Mutating a minibinder against a Gimesia aquarii tautomerase

The target is a tautomerase enzyme from Gimesia aquarii, possibly a single domain of it.

Target sequence: MPVIDIQYQKGALSEAAKTELPTKLGQIAIGYEGLEGSQFAKEFTWVYLHEMPANHVTQVSGAPPKPIYRLRFTTLQSLLNNENKHRLGEDVTRAIYEAEGSVWDEEEAYNRVWVFFEDVSEGDWIAGARINSLKGLRDKLAEERQEAAC

Starting minibinder, 69 residues: SPESERERELEQLFDALDFARDQIAYVREELAAHGPGSDELTLRILAASLENYEASKEELLEAIREVRQ

The two are predicted to dock like this:
């Protein structure tokens, strides 16, 4: 159930890739949270595409030779451990290469795709007028699972 | 107070433990529902999620034991 932000330059992704990539990113993240089958998780996983004018994306050394990406995953604390953050980061980096139609190159990706995680402590995520808590999430998922069984 | 802080800590640990237990059961069901022809990426991700929550459960039980000492 993360909020996913991806910053990239105009021209990096085709229109088809912009349609397909957000769903892929969300599915990978929900999967690592153990919520693959949850409709609630799908509705509460938001993806923002931040397409920048090409001249607004630069390295301090000058224009990047290939498009560069910054991803940010904002999640409730306790859903992703460090091992799974690393695996998630690898999977989404490969998903970006696939979306570009680029040949995978780990050394190249090191200076092209950066993935950041922001863990939200209990009480720090307000959804509308309510605290989005682990207990509240647990109750929502239990309600969903009960309704699906009817 | 130190006692109120300890009580709040235990409550948060038990809430996290309850969530981890629910997730273990749910992900095991999802894995069992997948057949041999299932997508390899999906199976790997589900297995990684299960591994995380199983480890988290053990860590939370140890943390609860330490707070109670």
């Amino acid at each position: 159930m993360p909020v996913i932000d991806i910053q990239y330059q105009k021209g990096a992704l085709s229109e088809a890739a912009k349609t397909e990539l957000p769903t892929k990113l969300g599915q990978i993240a929900i999967g690592y949270e153990g919520l693959e089958g949850s409709q609630f998780a799908k509705e509460f996983t938001w993806v923002y595409l931040h397409e920048m004018p090409a001249n607004h994306v630069t390295q301090v050394s000058g224009a990047p030779p290939k498009p560069i990406y910054r991803l940010r995953f904002t999640t409730l604390q306790s859903l992703l451990n460090n091992e799974n953050k690393h695996r998630l980061g690898e999977d989404v980096t490969r998903a970006i290469y696939e979306a570009e139609g680029s040949v995978w190159d780990e050394e190249e990706a090191y200076n092209r795709v950066w993935v950041f995680f922001e863990d939200v402590s209990e009480g720090d995520w307000i959804a509308g007028a309510r605290i989005n808590s682990l207990k509240g999430l647990r109750d929502k998922l239990a309600e969903e699972r009960q309704e699906a069984a009817c | 107070s130190p006692e109120s802080e300890r009580e709040r800590e235990l409550e948060q640990l038990f809430d996290a433990l309850d969530f981890a237990r629910d997730q273990i059961a749910y992900v095991r069901e999802e894995l069992a529902a997948h057949g041999p022809g299932s997508d390899e990426l999906t199976l790997r991700i589900l297995a990684a999620s299960l591994e995380n929550y199983e480890a988290s459960k053990e860590e939370l039980l140890e943390a609860i034991r330490e707070v109670r000492q």

The target's site includes a glycine-rich stretch from Gly31 to Ser38, a loop around Leu79 and Asn81, and helical faces carrying Asn84, Arg87 and Asp91, and Leu134, Arg138, Leu141 and Arg145. The binder meets it with two helices. Nothing here is measured in a lab: structures and outcomes alike are computed. Each variant is built on and compared with the working design, the best so far, initially the starting sequence. All mutations are in the binder.

Versus the working design, the F19W+R44Y variant is predicted to be a much weaker binder. Binder Phe19 lies among the target's Leu79, Leu134, Leu137, Arg138 and Leu141, and the larger tryptophan keeps these except Leu137. On the second helix, tyrosine gives up Arg44's salt bridge to target Asp91 and only grazes the surface. A poorer fit, the lost charge pair or both could be responsible.

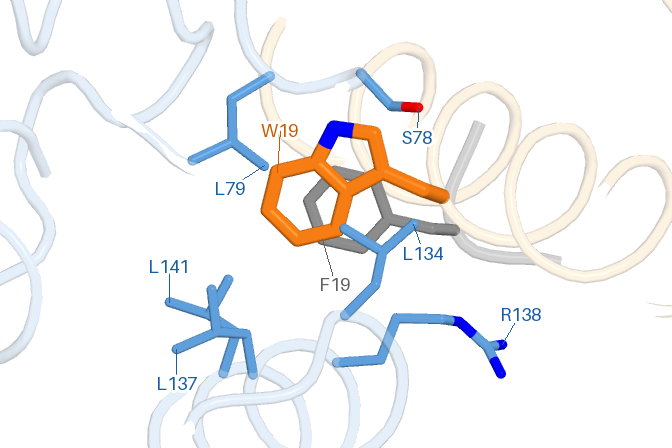
F19W with target Leu79, Leu134, Leu137, Arg138 and Leu141, showing the old side chain in gray, the new in orange and the target in blue. Here and below, any dashes link polar atoms that lie close in one sampled model; a bond that most other predictions lack is treated as absent in the text.

In silico, the D18F+I45V variant's affinity is on par with the working design, which stays. Phenylalanine rests against target Arg138 as Asp18 did and adds a backbone hydrogen bond. Valine, a carbon shorter than Ile45, still touches target Gly31 and Tyr32 but no longer reaches Ile28. Either both changes are mild or they offset each other.

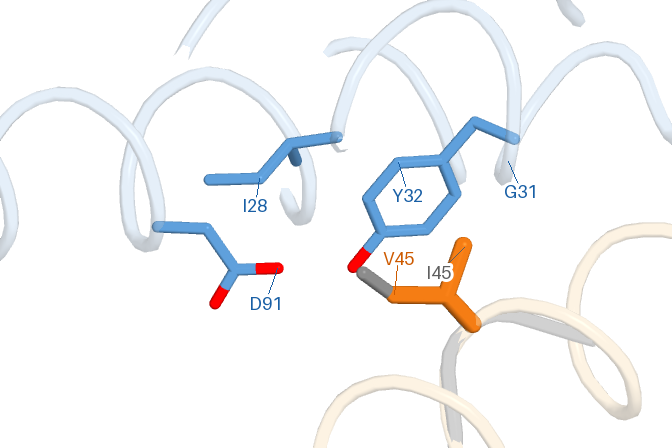
I45V with target Ile28, Gly31 and Tyr32.

Q23K+N52Q appears detrimental to predicted binding. Binder Gln23 hydrogen-bonds to the backbone of target Glu33 and Gly34 and to Arg145. Lysine keeps only the Glu33 bond and brings positive charge near that arginine. Glutamine retains Asn52's bond to the target's Leu79 backbone and adds one to Asn84, so the contacts point more toward position 23, though neither mutation is tested alone.

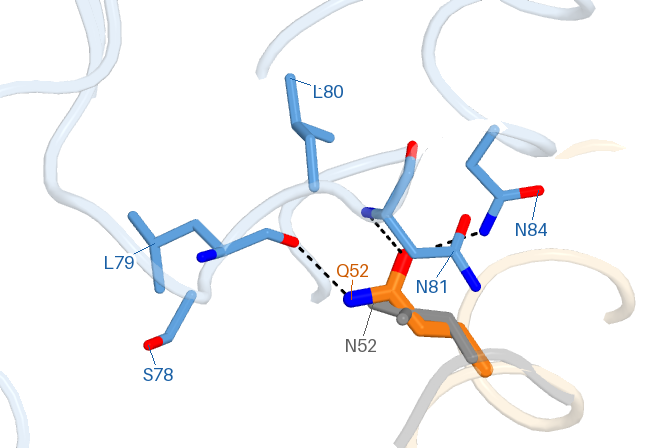
N52Q with target Leu79, Leu80, Asn81 and Asn84.

For the binder carrying L41A+Y53F, the modelled association is disfavored relative to the working design. Leu41 only brushes target Lys24 and Asp91, and alanine makes no lasting contact. Phenylalanine still leans on target Glu33 but lacks the hydroxyl with which Tyr53 bonds to its backbone. That bond is a plausible part of the cost, along with the one lost between binder Gln23 and target Arg145.

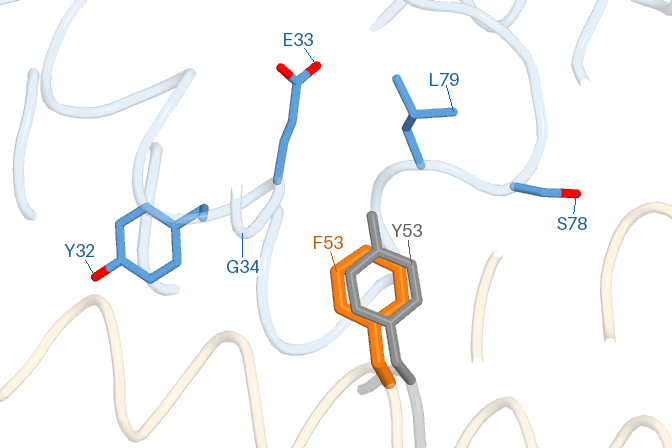
Y53F with target Tyr32, Glu33, Gly34 and Leu79.

The A16G+Y26S+T42Y+Y53L variant is expected to bind far more weakly than the working design. The binder docks differently: Ser26 bonds to target Arg138, whereas Tyr26 lay over Gly34 and Arg145, and Tyr42 meets Leu141, Ala142 and Arg145, whereas Thr42 skimmed Glu36. Leu53 loses target Glu33, and Gly16 loses alanine's faint touch on Leu134. Removing tyrosines from both helices may undermine the original pose.

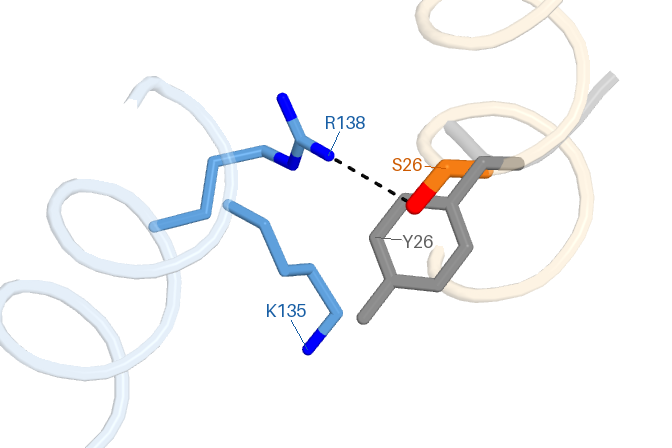
Y26S with target Lys135 and Arg138, the old binder overlaid on the new pose.

The computed affinity of A16K+E30Q improves over the working design. Lysine's long aliphatic stem settles against target Leu134, which Ala16 hardly reached. Glu30 sat near the like charge of target Glu36, while neutral glutamine lightly touches Glu36 and Gly37. Added packing and relieved repulsion are both reasonable explanations. This variant becomes the working design.

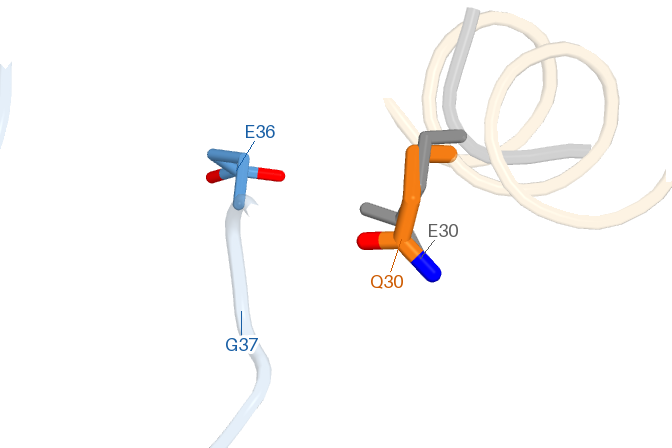
E30Q with target Glu36 and Gly37.

K16E+D22E+A48V+S49E appears severely detrimental to predicted binding. No reliable pose emerges, so only the old contacts offer clues. Lys16 lies against target Leu134, and Asp22 pairs with Arg138. Ala48 fits against target Tyr32 and Arg87, while Ser49 bonds to the backbone of Tyr32 and Gly34. Branched valine and charged glutamate may be too large for these close positions.

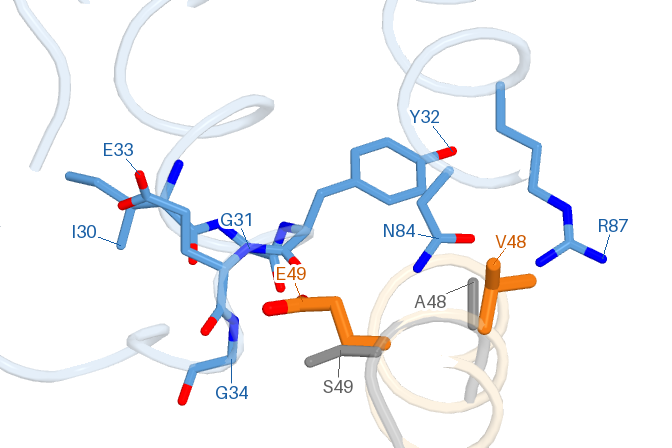
S49E and A48V overlaid on the working design's pose, with target Tyr32, Glu33, Gly34, Asn84 and Arg87.

With Q23R+E29D+E51R+Y53D, the modelled association is strongly disfavored, and the binder cannot be placed with confidence. Arg51 replaces a salt-bridge partner of target Arg87 with a like charge. Asp53 puts an acid where tyrosine lay against target Glu33, and Arg23 puts a bulky cation where glutamine bonded to the target backbone. Any of these could hurt, while Glu29 had no regular contact to lose.

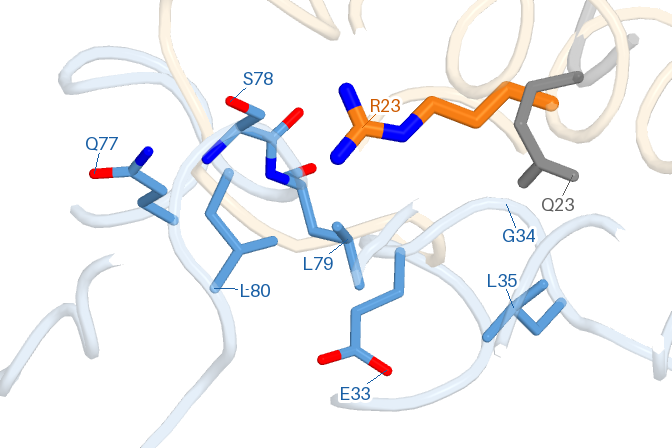
Q23R overlaid on the working design's pose, with target Glu33, Gly34, Leu35 and Leu79.

Against the working design, K16L+Q23D+Y26W+E29Q is predicted to be much the weaker binder. Leu16 keeps target Leu134, Trp26 preserves tyrosine's contacts with Leu35, Glu36 and Arg145, and Gln29 remains out of contact. Asp23 trades glutamine's backbone bonds for a salt bridge to target Arg145. On the other helix, Ala48 loses target Tyr32 and Asn84, and Asn52 loses its Leu79 bond, suggesting that the new charge pair comes with a poorer overall fit.

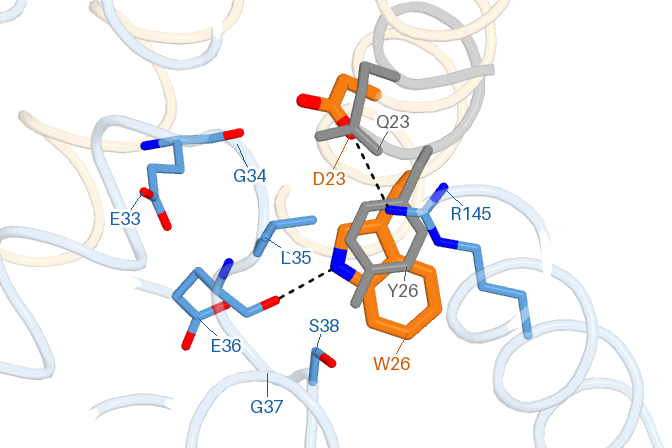
Y26W and Q23D with target Gly34, Leu35, Glu36, Gly37 and Arg145.

In silico, the affinity of K16H+D22R+R44N+N52K declines sharply, and no dependable pose results. Arg22 sets a positive charge where aspartate paired with target Arg138, and Asn44 cannot keep the salt bridge to Asp91. Lys52 replaces a compact amide bonded to target Leu79 and Asn81, and His16 replaces the stem lying on Leu134. Disrupting charge pairs on both helices is a likely contributor.

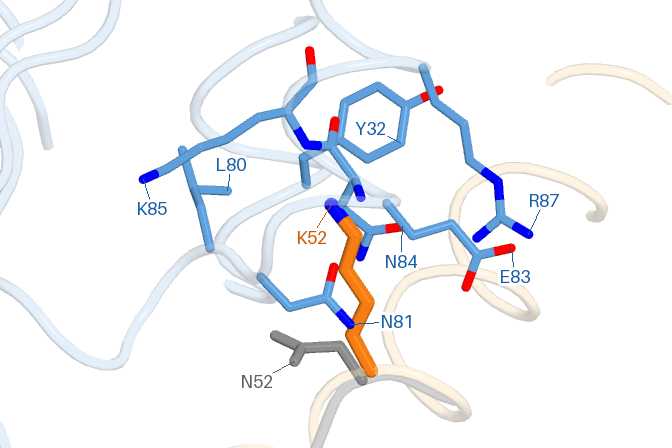
N52K overlaid on the working design's pose, with target Leu80, Asn81, Glu83 and Asn84.

F19K+Q23E+Y26L+L41G appears highly unfavorable for predicted binding. The pose is again too uncertain to read. Lysine brings charge into Phe19's leucine-rich patch beside target Arg138, and glutamate lacks the amide donor that Gln23 offers the target backbone. Leucine removes the Tyr26 ring from target Leu35 and Arg145, while glycine at the marginal position 41 could loosen the second helix.

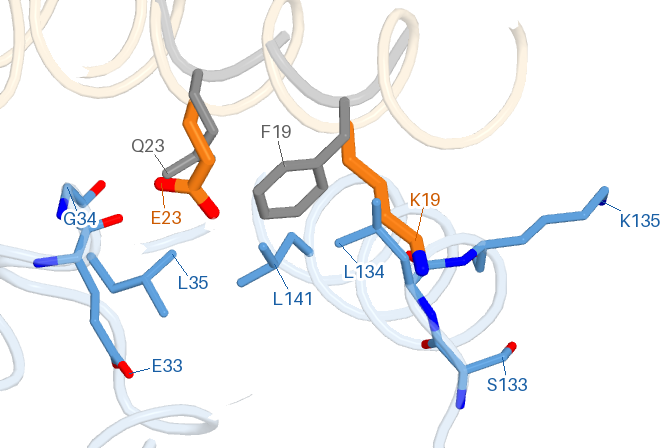
F19K and Q23E overlaid on the working design's pose, with target Glu33, Gly34, Leu134 and Leu141.

For the binder carrying D18P+F19W, the computed association is disfavored relative to the working design. Pro18 still touches target Arg138, and Trp19 meets the same residues as phenylalanine, so the contacts do not explain the decline. Proline may strain the first helix, or the indole may fit less comfortably.

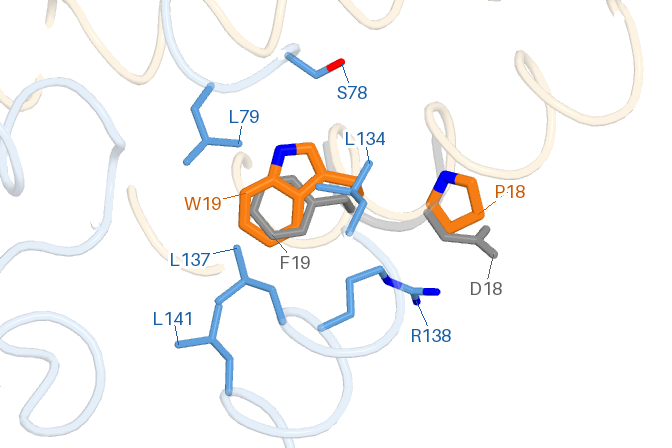
F19W and D18P with target Leu79, Leu134, Leu137, Arg138 and Leu141.

The F19W+Y26R+L41V+E51Y variant is expected to be a far weaker binder than the working design. Trp19 again keeps phenylalanine's partners. Arg26 pairs with target Glu144 but sits near the like charge of Arg145 and gives up tyrosine's hold on Leu35 and Glu36. Tyr51 forfeits the salt bridge to target Arg87, and Val41 drops out of contact. Tryptophan at 19 is common to three weaker predictions, though always in company.

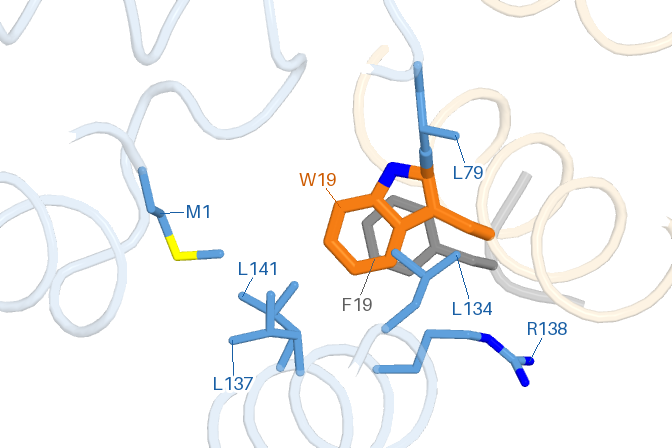
F19W with target Leu79, Leu134, Leu137, Arg138 and Leu141.

The modelled affinity of Q23L+E51P is level with the working design, which is retained. Leucine exchanges Gln23's backbone bonds for light contact with target Glu33, Gly34, Leu35 and Leu141. Proline loses both Glu51's salt bridge to target Arg87 and its repulsion with Glu83. Binder Gln30 and His34 gain hydrogen bonds to the target's glycine-rich loop, perhaps compensating. Neither original side chain seems indispensable.

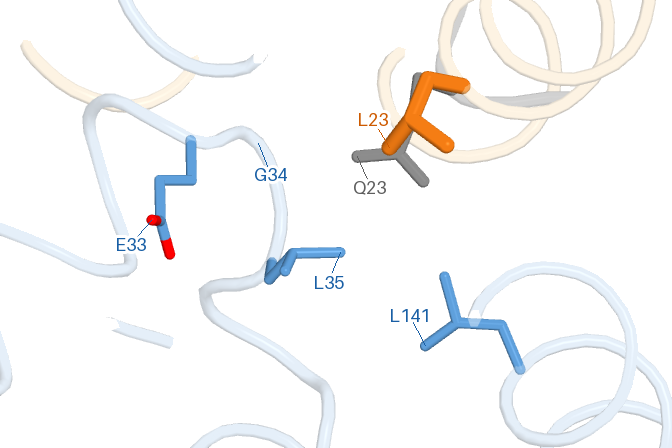
Q23L with target Glu33, Gly34, Leu35 and Leu141.

D15Q+D18E+V27L+L41R appears inconsequential for predicted binding, and the working design stays. The longer Glu18 forms a salt bridge with target Arg138, but Arg41 approaches the like charge of Lys24, so gain and cost may cancel. Gln15 skims target Leu134 and Lys135 as aspartate did, and Leu27 takes over valine's contact with Gly34.

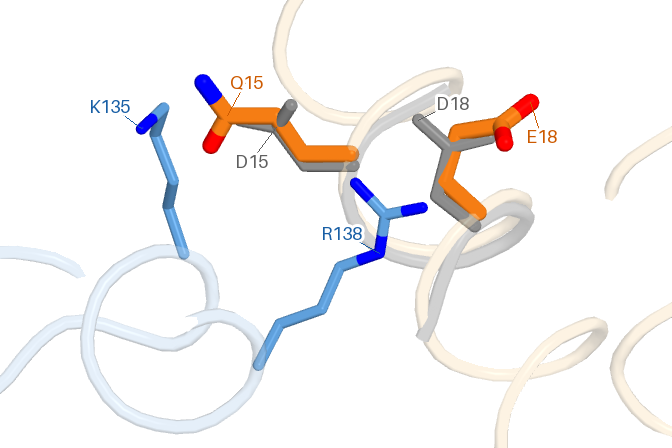
D18E and D15Q with target Lys135 and Arg138.

For the binder carrying D18S+F19H, the predicted association is strongly disfavored. Serine keeps Asp18's contact with target Arg138. Histidine holds target Leu134 and Arg138 but loses Leu79, Leu137 and Leu141. Since other replacements at 18 appear tolerated, the likelier cause is a smaller, polar ring on a hydrophobic patch.

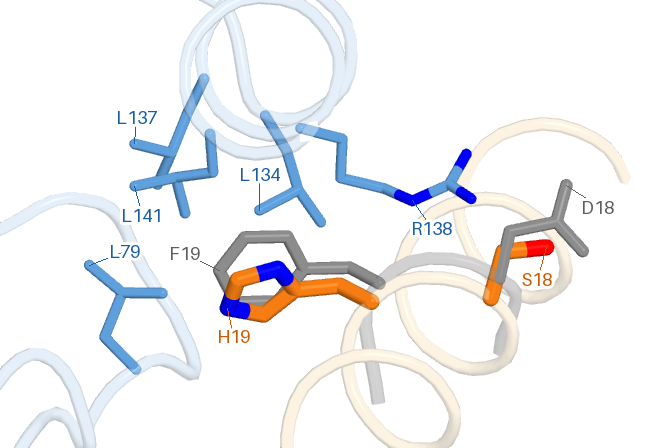
F19H and D18S with target Leu79, Leu134, Leu137, Arg138 and Leu141.

Versus the working design, Q23I+E29R+L41K+A55Q is predicted to be the stronger binder. Isoleucine replaces Gln23's backbone bonds with nonpolar packing against target Gly34 and Leu35. Lys41 reaches target Ile28, and Gln55 bonds to Asn81 where alanine had no steady partner. Arg29, however, lies near the like charge of target Arg145. Binder Lys16 spreads onto target Gln77 and Leu79, and Asp18 pairs with Arg138, while Phe19 slips off Leu79, Leu137 and Leu141. No single mutation can be credited, and all four are kept.

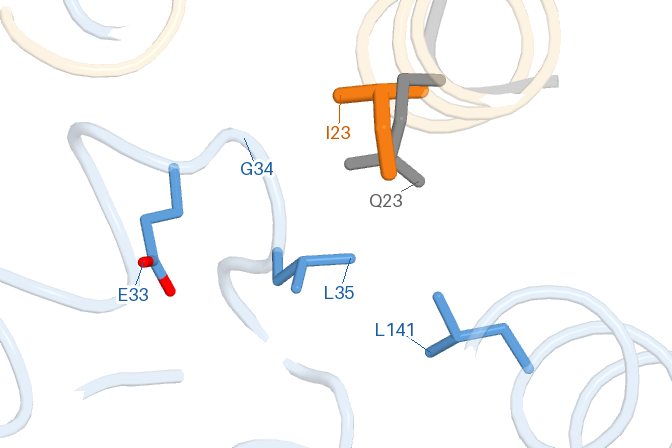
Q23I with target Glu33, Gly34, Leu35 and Leu141.

The best design overall is therefore A16K+Q23I+E29R+E30Q+L41K+A55Q, computed to bind better than the start and with a confidently predicted interface.

Final sequence: SPESERERELEQLFDKLDFARDIIAYVRRQLAAHGPGSDEKTLRILAASLENYEQSKEELLEAIREVRQ

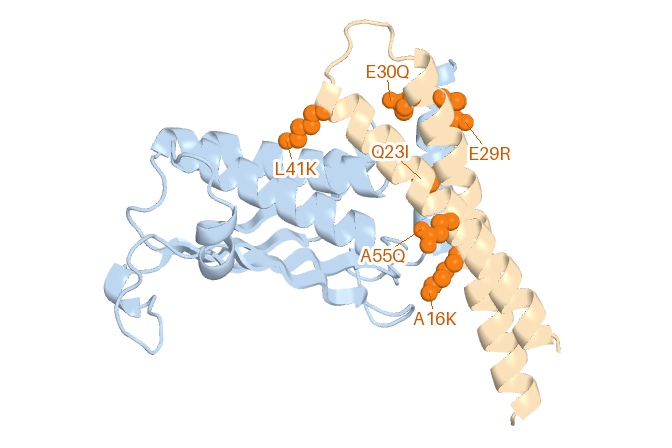
The final complex, with the target pale blue, the binder pale orange and the side chains that differ from the start as orange spheres.

The predictions favor a first helix that covers target Leu134 with phenylalanine at 19 and a long side chain such as lysine at 16, and meets Arg138 with acids at 22 and, less strictly, 18. Along the target's glycine-rich loop they favor an uncharged residue at 23, whether glutamine or aliphatic, tyrosine at 26, and a neutral amide at 30 facing Glu36.

On the second helix they favor arginine at 44 for target Asp91, an aliphatic residue at 45 and small residues at 48 and 49 against Tyr32, and tyrosine at 53 for the Glu33 backbone. Asparagine at 52 and glutamine at 55 supply hydrogen bonds around target Asn81. Positions 41 and 51 seem more permissive.

Since every variant combines mutations, the cautions are inferences too. The predictions argue against replacing Phe19, Tyr26 or Tyr53, putting either charge at 23, crowding 48 and 49, or breaking the binder's salt bridges to target Arg138 and Asp91.